# Exploring the interface of a minibinder and an oxidoreductase

Our starting design is a 76-residue minibinder whose three helices lie against an NAD(P)-dependent oxidoreductase from Actinomycetes. The binder's first strand pairs with a target strand, while a loop and a short second strand follow the target's N-terminus.

Target: MIGEMSDTDAIDAAVAGVDAGVSALGPMLDRKATGLPLVAGTGHIIDAMKRHGVRRYIGHATPAILDPREKPTPVTRLTGLSRFSLPRAYQEMAGMTSQIMNAGLEWTIVRFIAPKNTPKQERVRVGFFGTDKLGFAVSRADIAAFTAAQVEDKTYIGRAPAISN

Starting design: GILKELIKALKEAKSEEEVAEILFGSTPESAVKQSQAVEKEHKELVKEAKEIVGRNLKILIMFAKEPGQFTFEKLN

Predicted complex (target, then binder):
Amino acid sequence: MIGEMSDTDAIDAAVAGVDAGVSALGPMLDRKATGLPLVAGTGHIIDAMKRHGVRRYIGHATPAILDPREKPTPVTRLTGLSRFSLPRAYQEMAGMTSQIMNAGLEWTIVRFIAPKNTPKQERVRVGFFGTDKLGFAVSRADIAAFTAAQVEDKTYIGRAPAISN
Amino acid sequence: GILKELIKALKEAKSEEEVAEILFGSTPESAVKQSQAVEKEHKELVKEAKEIVGRNLKILIMFAKEPGQFTFEKLN
């Protein structure tokens, strides 16, 4: 099913009857865009999830978005400079994640940088900036596997773990 | 470490698209490359979700192939 992020009926129909929402939504470069459709669409997804009693949400973000228990680090600050170089992408990401984190859902937001088309490595470092050792890059196959695994995993409810190979 | 690798990658980036790929996982602006990368990412997520889906779990996968668009797939 394909629809516009403004189409609340399509979003409601998609959410109805599911046990979990898994979002690979993220900002896309569009030099001619003037609005923030991901921010608006996230609001519609949240409203639909609440109406249908769907509590589990898994999504993605960049390290510029802090985990609730993290303090800023050089890495999160450097990625946070995207608010100046890629302001629309940052605004989309920040607005999406802020809404999810404040919606009262059982959310997990998987964070990463430098996704690569390398083969699945089955070993993923998981952790938080400032407290854990993390790498730079991560394969897209490992992102997919870890993201899907969060559906039934309660470990990171209300958390934004960072992953890397 | 990670900070030095991030700095190096950002310095070596030759376009806004490359920076966005590093920071947000965004695809290249070329319509063909963007569509192919999104399709691959979607297929990987569907594959992994199917491996964990039990009989009584329904999972909604959400992604976008174009700005302002949703693509939905329900798995059960």

All structures and binding effects here are computed and would need experiments to confirm them. Each round mutates the template, meaning the best binder so far, and mutations carry forward only when they improve on it.

## The loop after helix 2 and the strands

Problem, round 1: Binder Phe24, in the loop after helix 2, nestles among target Pro27, Leu86, Tyr90, Met93 and their neighbours. Lys40, in helix 3, grazes target Asn117. Is Phe24Ile/Lys40Arg a stronger or weaker binder than the template?

Solution: Neither; it is predicted to be about on par. Ile24 covers less of the patch but keeps target Ser82, Leu86 and Ala89 and adds Leu29, while Arg40 meets target Arg140. A smaller hydrophobe may suffice at 24, though the mutations could be offsetting each other.

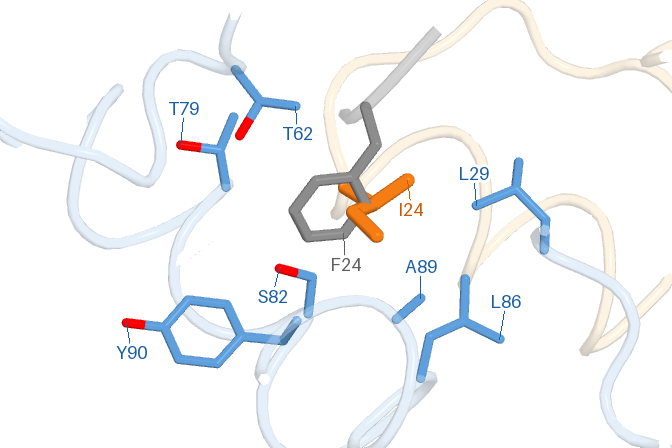
Phe24Ile near target Leu29, Leu86 and Tyr90, with the old binder overlaid on the new pose (old side chain gray, new orange, target blue). Throughout, dashed lines are the polar contacts of just the one model drawn; the description keeps to bonds found in a majority of the models.

Problem, round 2: In strand 1, binder Leu60 touches target Ala14, Val15 and Val18 and makes backbone hydrogen bonds with Ala20 and Val22. Phe63 only brushes target Ala24 and Leu25. Does Leu60Pro/Phe63Tyr favour or disfavour binding?

Solution: It disfavours binding in the model. Proline has no backbone NH to donate, and the bond to target Ala20 disappears. Tyr63 stays peripheral, so disrupted strand pairing is the likelier cause.

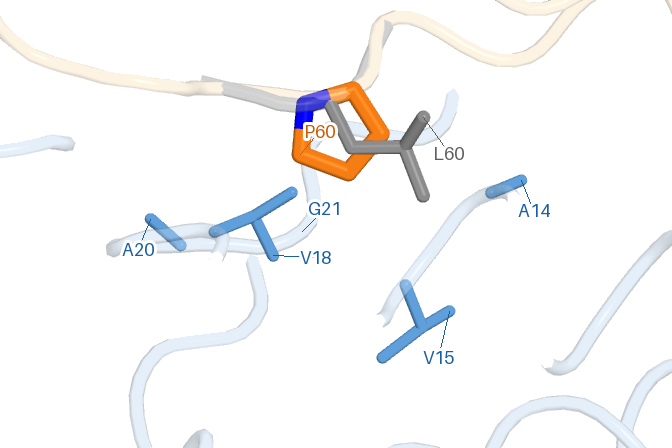
Leu60Pro beside target Val18, Ala20 and Gly21.

Problem, round 3: Binder Phe72, in strand 2, rests on target Ile11 and Ala14 and bonds to the Met1 backbone; Phe63 makes little contact. Might Phe63Gln/Phe72Ile be expected to bind more poorly?

Solution: Yes, poorer binding is expected. Ile72 keeps the backbone bond but loses target Ile11, while Gln63 settles against target Ala24. The shorter reach at 72 may be responsible, although Phe63 is replaced in this losing pair too.

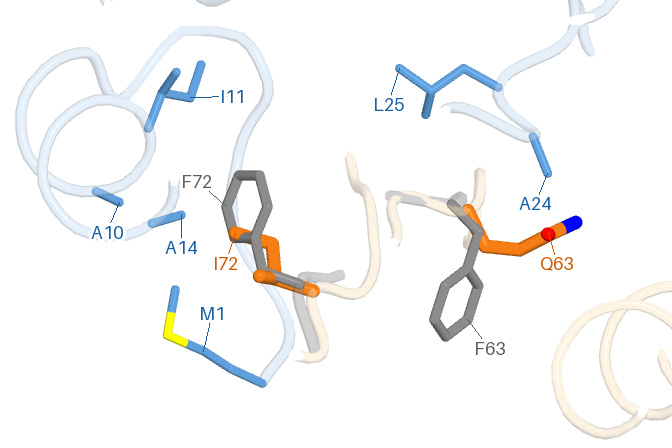
Phe72Ile and Phe63Gln with target Met1, Ile11, Ala14 and Ala24.

## The helical faces

Problem, round 4: Binder Leu10, in helix 1, leans on target Leu78. Does Leu10Ala make a stronger or weaker binder?

Solution: Neither, by prediction. Ala10 has no lasting contact, but binder Leu6 picks up target Val75 and Ile22 picks up Phe136, which may compensate.

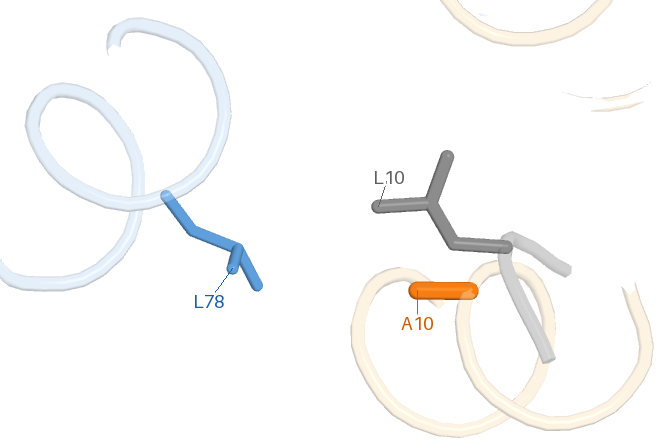
Leu10Ala opposite target Leu78.

Problem, round 5: Binder Ala49, in helix 3, scarcely reaches target Ala148. Does Ala49Ile favour or disfavour binding?

Solution: It is predicted to do neither. Ile49 now sits against target Ala148, but a methyl group offers little surface to bury, so the gain is probably too small to matter.

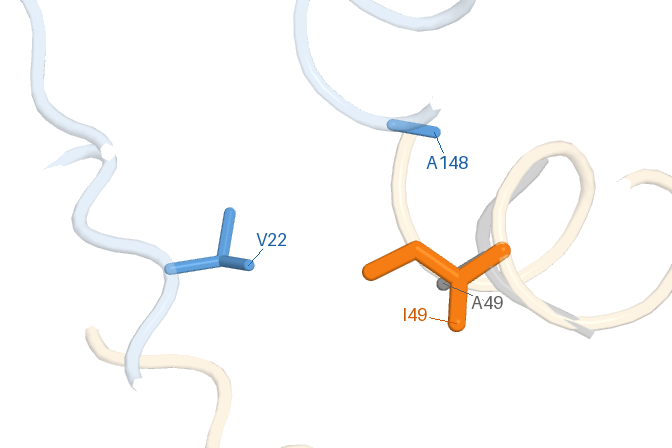
Ala49Ile near target Val22 and Ala148.

Problem, round 6: Binder Leu6, in helix 1, contacts target Leu78, Ile113 and Phe136. Glu29, in helix 3, forms a salt bridge with target Arg31. Might Leu6Asn/Glu29Arg bind more poorly?

Solution: No; computed binding is similar. Asn6 retains only target Phe136, and Arg29 brings a like charge close to target Arg31. Both changes look unfavourable, and the contacts do not explain the tolerance.

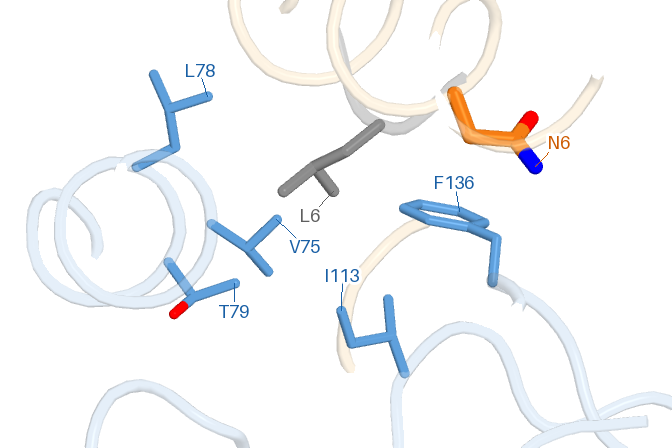
Leu6Asn facing target Leu78, Ile113 and Phe136.

## Around the strand pairing

Problem, round 7: Binder Lys74, in strand 2, hydrogen-bonds to the backbone of target Ala13, Ala14 and Ala16 and touches Val18. Is Lys74Glu stronger or weaker than the template?

Solution: Neither; the prediction is about level. Glutamate cannot donate those bonds and keeps only target Val18. Perhaps water readily replaces the lysine at this helix end.

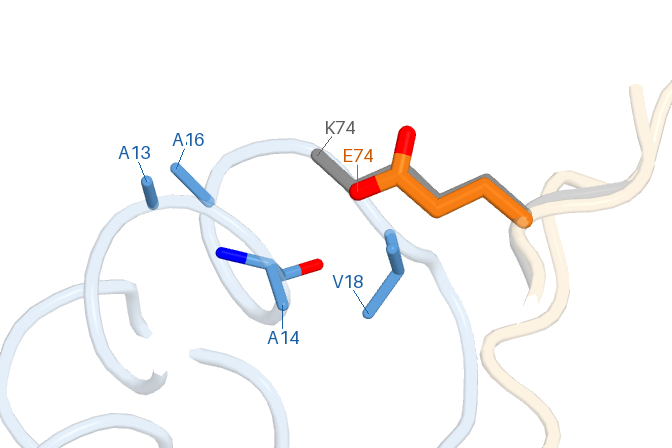
Lys74Glu near target Ala13, Ala14, Ala16 and Val18.

Problem, round 8: Binder Phe70, in the loop between the strands, contacts target Met5, Ile11, Leu25, Gly41 and Ile45 and bonds to the Gly3 backbone. Does Phe70Leu favour or disfavour binding?

Solution: It favours binding in the model, and Phe70Leu joins the template. Leu70 keeps all these partners except target Gly41. A smaller, flexible side chain may fit this aliphatic pocket more comfortably than a rigid ring.

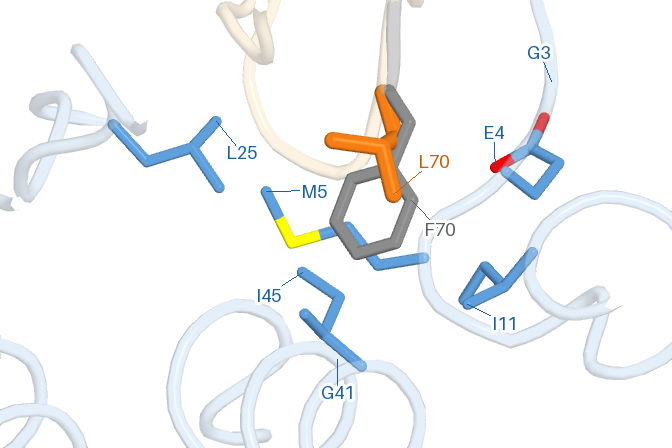
Phe70Leu among target Met5, Ile11, Leu25, Gly41 and Ile45.

Problem, round 9: Binder Leu23, ending helix 2, touches target Thr79 and bonds through its backbone to Thr62. Met62, in strand 1, pairs with the target strand and contacts Gly21, Ser23, Leu25 and Ile45. Might Leu23Phe/Met62Phe bind more poorly?

Solution: Yes, a poorer binder is expected. Phe62 preserves the methionine's contacts. Phe23 adds target Ser82 but loses the Thr62 bond, and neighbouring Ile22 loses its backbone bond to target Ala114. This suggests crowding at 23, though neither mutation is tested alone.

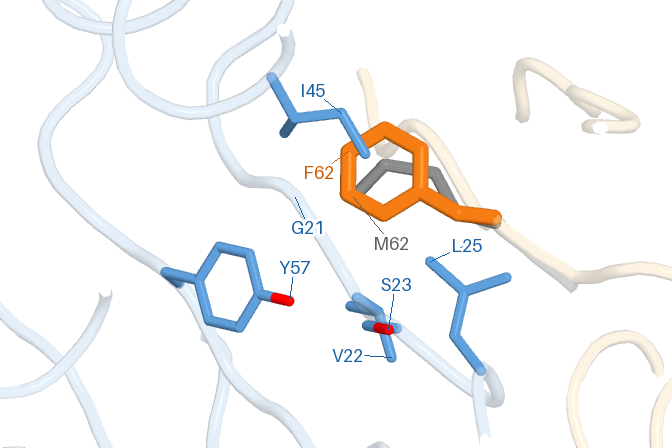
Met62Phe beside target Ser23, Leu25, Ile45 and Tyr57.

Problem, round 10: Binder Leu60 anchors strand 1 beside target Ala14, Val15 and Val18, and loop residue Gly68 makes a backbone bond with target Met5. Is Leu60Trp/Gly68Ile a stronger or weaker binder?

Solution: Much weaker, by prediction. Trp60 reaches further, to target Ile45, Met49 and Tyr57, but binder Ile59 and Met62 lose contacts along the target strand, and Ile68 loses the Met5 bond. The indole may be too bulky, or the loop may need glycine's flexibility.

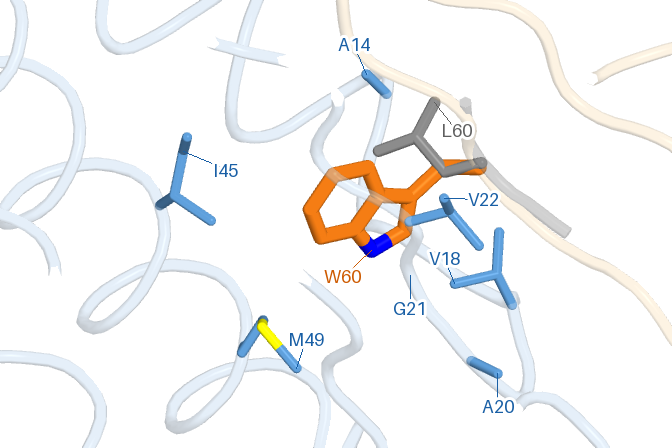
Leu60Trp with target Val18, Val22, Ile45 and Met49.

## Helix 2, helix 3 and the loops

Problem, round 11: Binder Glu16, in helix 2, forms a salt bridge with target Arg31 and touches Leu86. Does Glu16Lys favour or disfavour binding?

Solution: Neither, according to the model. Lys16 gives up the bridge but still lies against target Leu86. As in round 6, pairing with Arg31 seems dispensable, perhaps because water screens the charges.

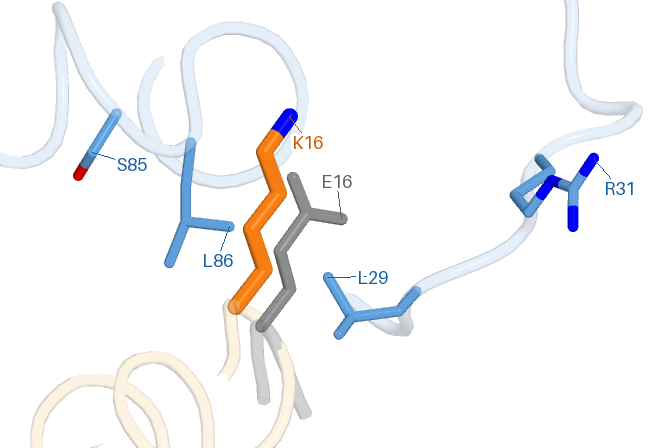
Glu16Lys near target Arg31 and Leu86.

Problem, round 12: Binder Ser26, in the loop before helix 3, hydrogen-bonds to the backbone of target Pro27. Might Ser26Gly bind more poorly?

Solution: Yes, poorer binding is predicted. Gly26 loses that bond and only skims target Leu29. Without the hydroxyl or a replacement interaction, the loop is probably less firmly held.

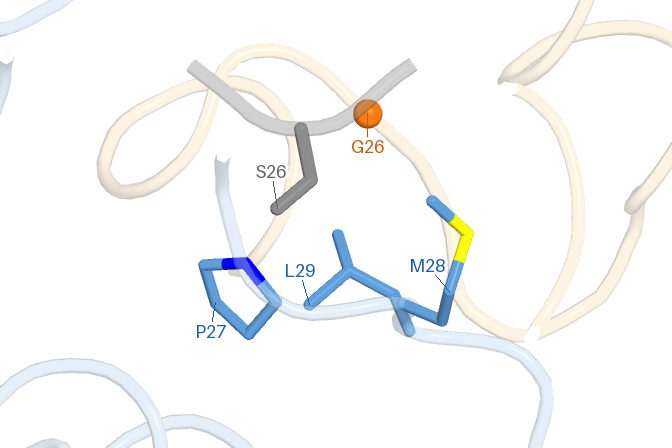
Ser26Gly beside target Pro27, Met28 and Leu29.

Problem, round 13: Binder Gln69, in the loop between the strands, touches target Ile2. Does Gln69Gly give a stronger or weaker binder?

Solution: Neither; it is modelled as comparable. Gly69 hardly meets the target, and binder Leu70 loses target Ile45. The glutamine side chain appears to contribute little.

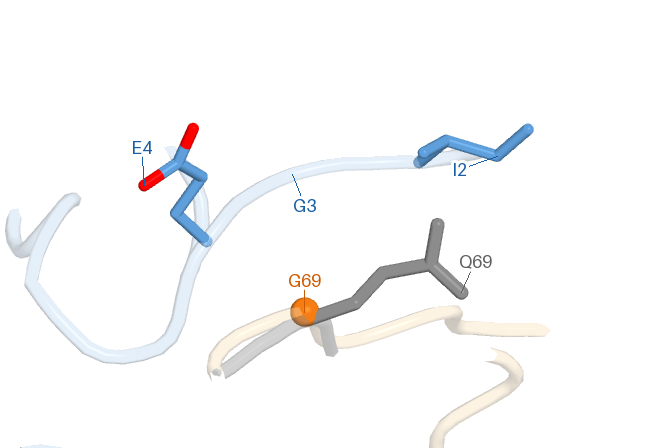
Gln69Gly alongside target Ile2, Gly3 and Glu4.

Problem, round 14: Binder Glu41, in helix 3, lies against target Arg140 and forms a salt bridge with it. Does Glu41Pro favour or disfavour binding?

Solution: It is predicted to do neither. Pro41 still touches target Arg140 without the charge pairing, and binder Arg55 gains a bridge to target Glu152. That may compensate, though it does not explain why the helix tolerates proline.

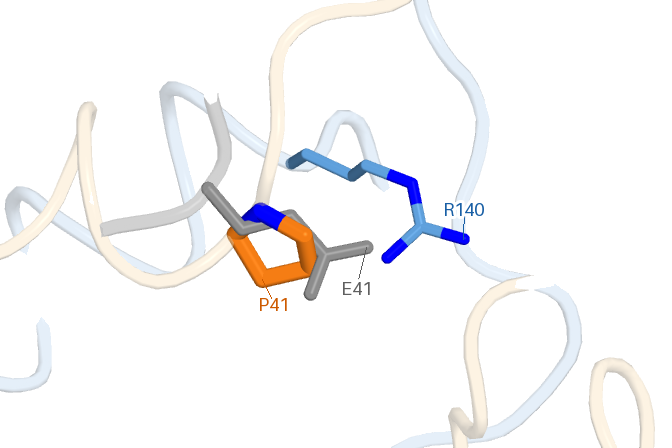
Glu41Pro next to target Arg140.

Problem, round 15: Binder Ser26 bonds to the target Pro27 backbone, while Gln34, in helix 3, has no consistent contact in the current template. Might Ser26Gly/Gln34Leu bind more poorly?

Solution: No; it is expected to bind far better, and both mutations join the template. Leu34 tucks against target His60, Ile143 and Arg140, and Gly26 makes a backbone bond with target Leu29. Helix 3 also changes partners: Ser30 bonds to target Arg140, Lys33 meets Asn117 and Val38 meets Ala144.

Since Ser26Gly alone is predicted to hurt, the gain appears to depend on Leu34, probably through burial of its nonpolar side chain. Whether leucine also needs the glycine is untested.

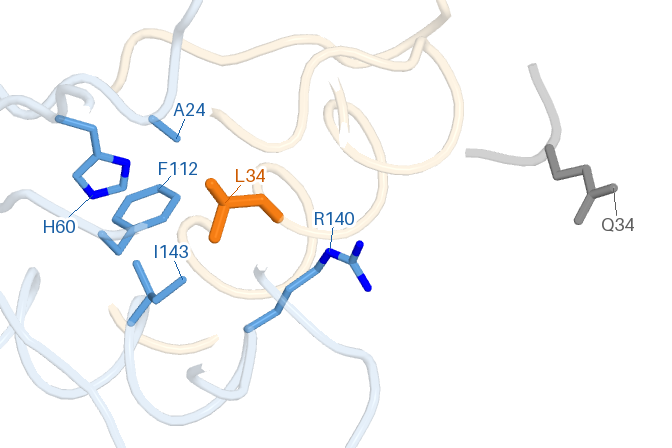
Gln34Leu with target His60, Arg140 and Ile143, the old binder overlaid on the new pose.

## Along helices 1 and 3

Problem, round 16: Binder Ala9, in helix 1, sits against target Phe136. Is Ala9Trp a stronger or weaker binder?

Solution: Far weaker, in the prediction. Trp9 adds target Ala114, but binder Ile2 and Leu6 both lose target Ile113. Round 6 tolerates similar losses, so the likelier problem is the large ring crowding a tight spot.

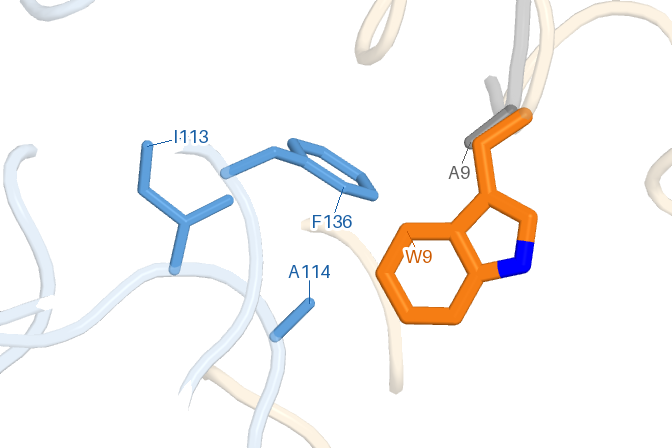
Ala9Trp against target Ile113, Ala114 and Phe136.

Problem, round 17: Binder Lys33, in helix 3, lies against target Asn117. Does Lys33Ser favour or disfavour binding?

Solution: It strongly disfavours binding in the model. Ser33 has no stable partner, the binder shifts, and helix 1 loses contacts with target Val75, Ile113 and Phe136. Lysine's length may help hold the pose, and serine suits helices less well, but the one lost local contact hardly explains so large a drop.

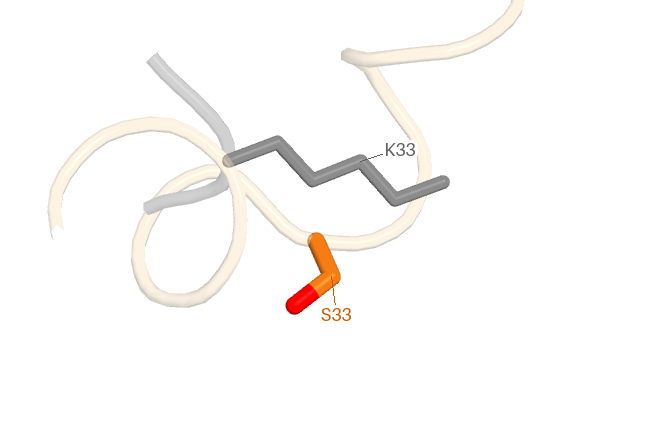
Lys33Ser, with the old binder overlaid on the new pose and no target residue near enough to draw.

Problem, round 18: Binder Leu45, in helix 3, touches target Val151. Might Leu45Lys bind more poorly?

Solution: No; predicted binding is similar. Lys45 keeps target Val151, adds Ala148 and forms a salt bridge with Glu152. Its hydrocarbon stem probably stands in for leucine, while the bridge brings no evident gain.

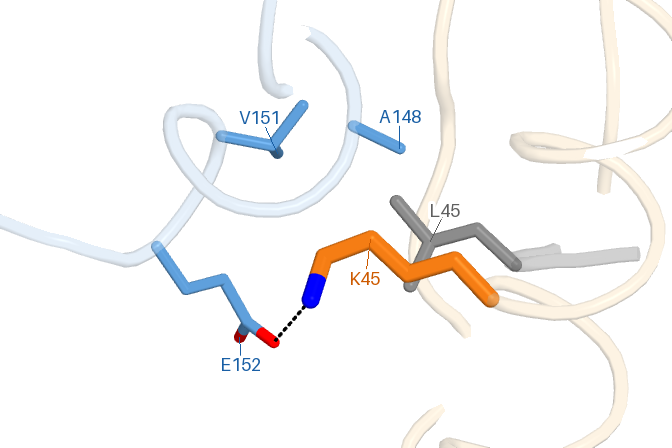
Leu45Lys with target Ala148, Val151 and Glu152.

## The whole interface

The best design is Ser26Gly/Gln34Leu/Phe70Leu, from round 15. It has a confidently modelled interface and is predicted to bind far better than the starting design.

Final design: GILKELIKALKEAKSEEEVAEILFGGTPESAVKLSQAVEKEHKELVKEAKEIVGRNLKILIMFAKEPGQLTFEKLN

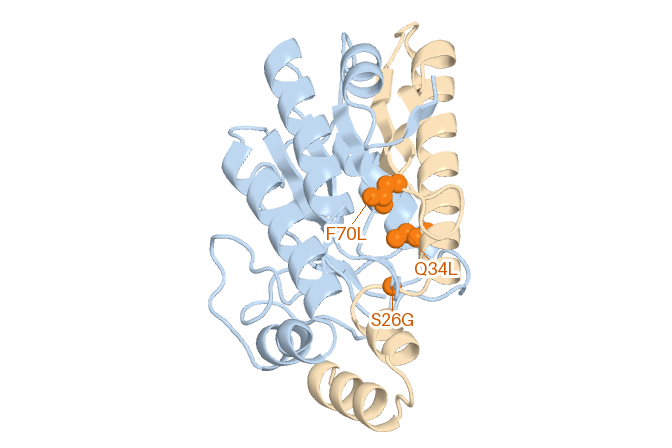
The final complex, with the target pale blue, the binder pale orange and the changed side chains as orange spheres.

The predictions favour medium-sized hydrophobes at two binder positions: Leu70 against target Met5 and Leu25, and Leu34 against target His60, Arg140 and Ile143. Gly26 is supported only alongside Leu34. Position 33 prefers its long lysine to serine, and position 9, facing target Phe136, prefers small alanine to tryptophan.

The modelled strand pairing with target Ala20 through Ala24 looks worth preserving. Paired mutations suggest, less firmly, keeping Leu23, Leu60, Met62, Phe63, Gly68 and Phe72. Making or breaking salt bridges through binder positions 16, 29, 41 and 45 changes little in the templates tested. What the predictions argue against is proline in the paired strand and large rings where smaller side chains already fit.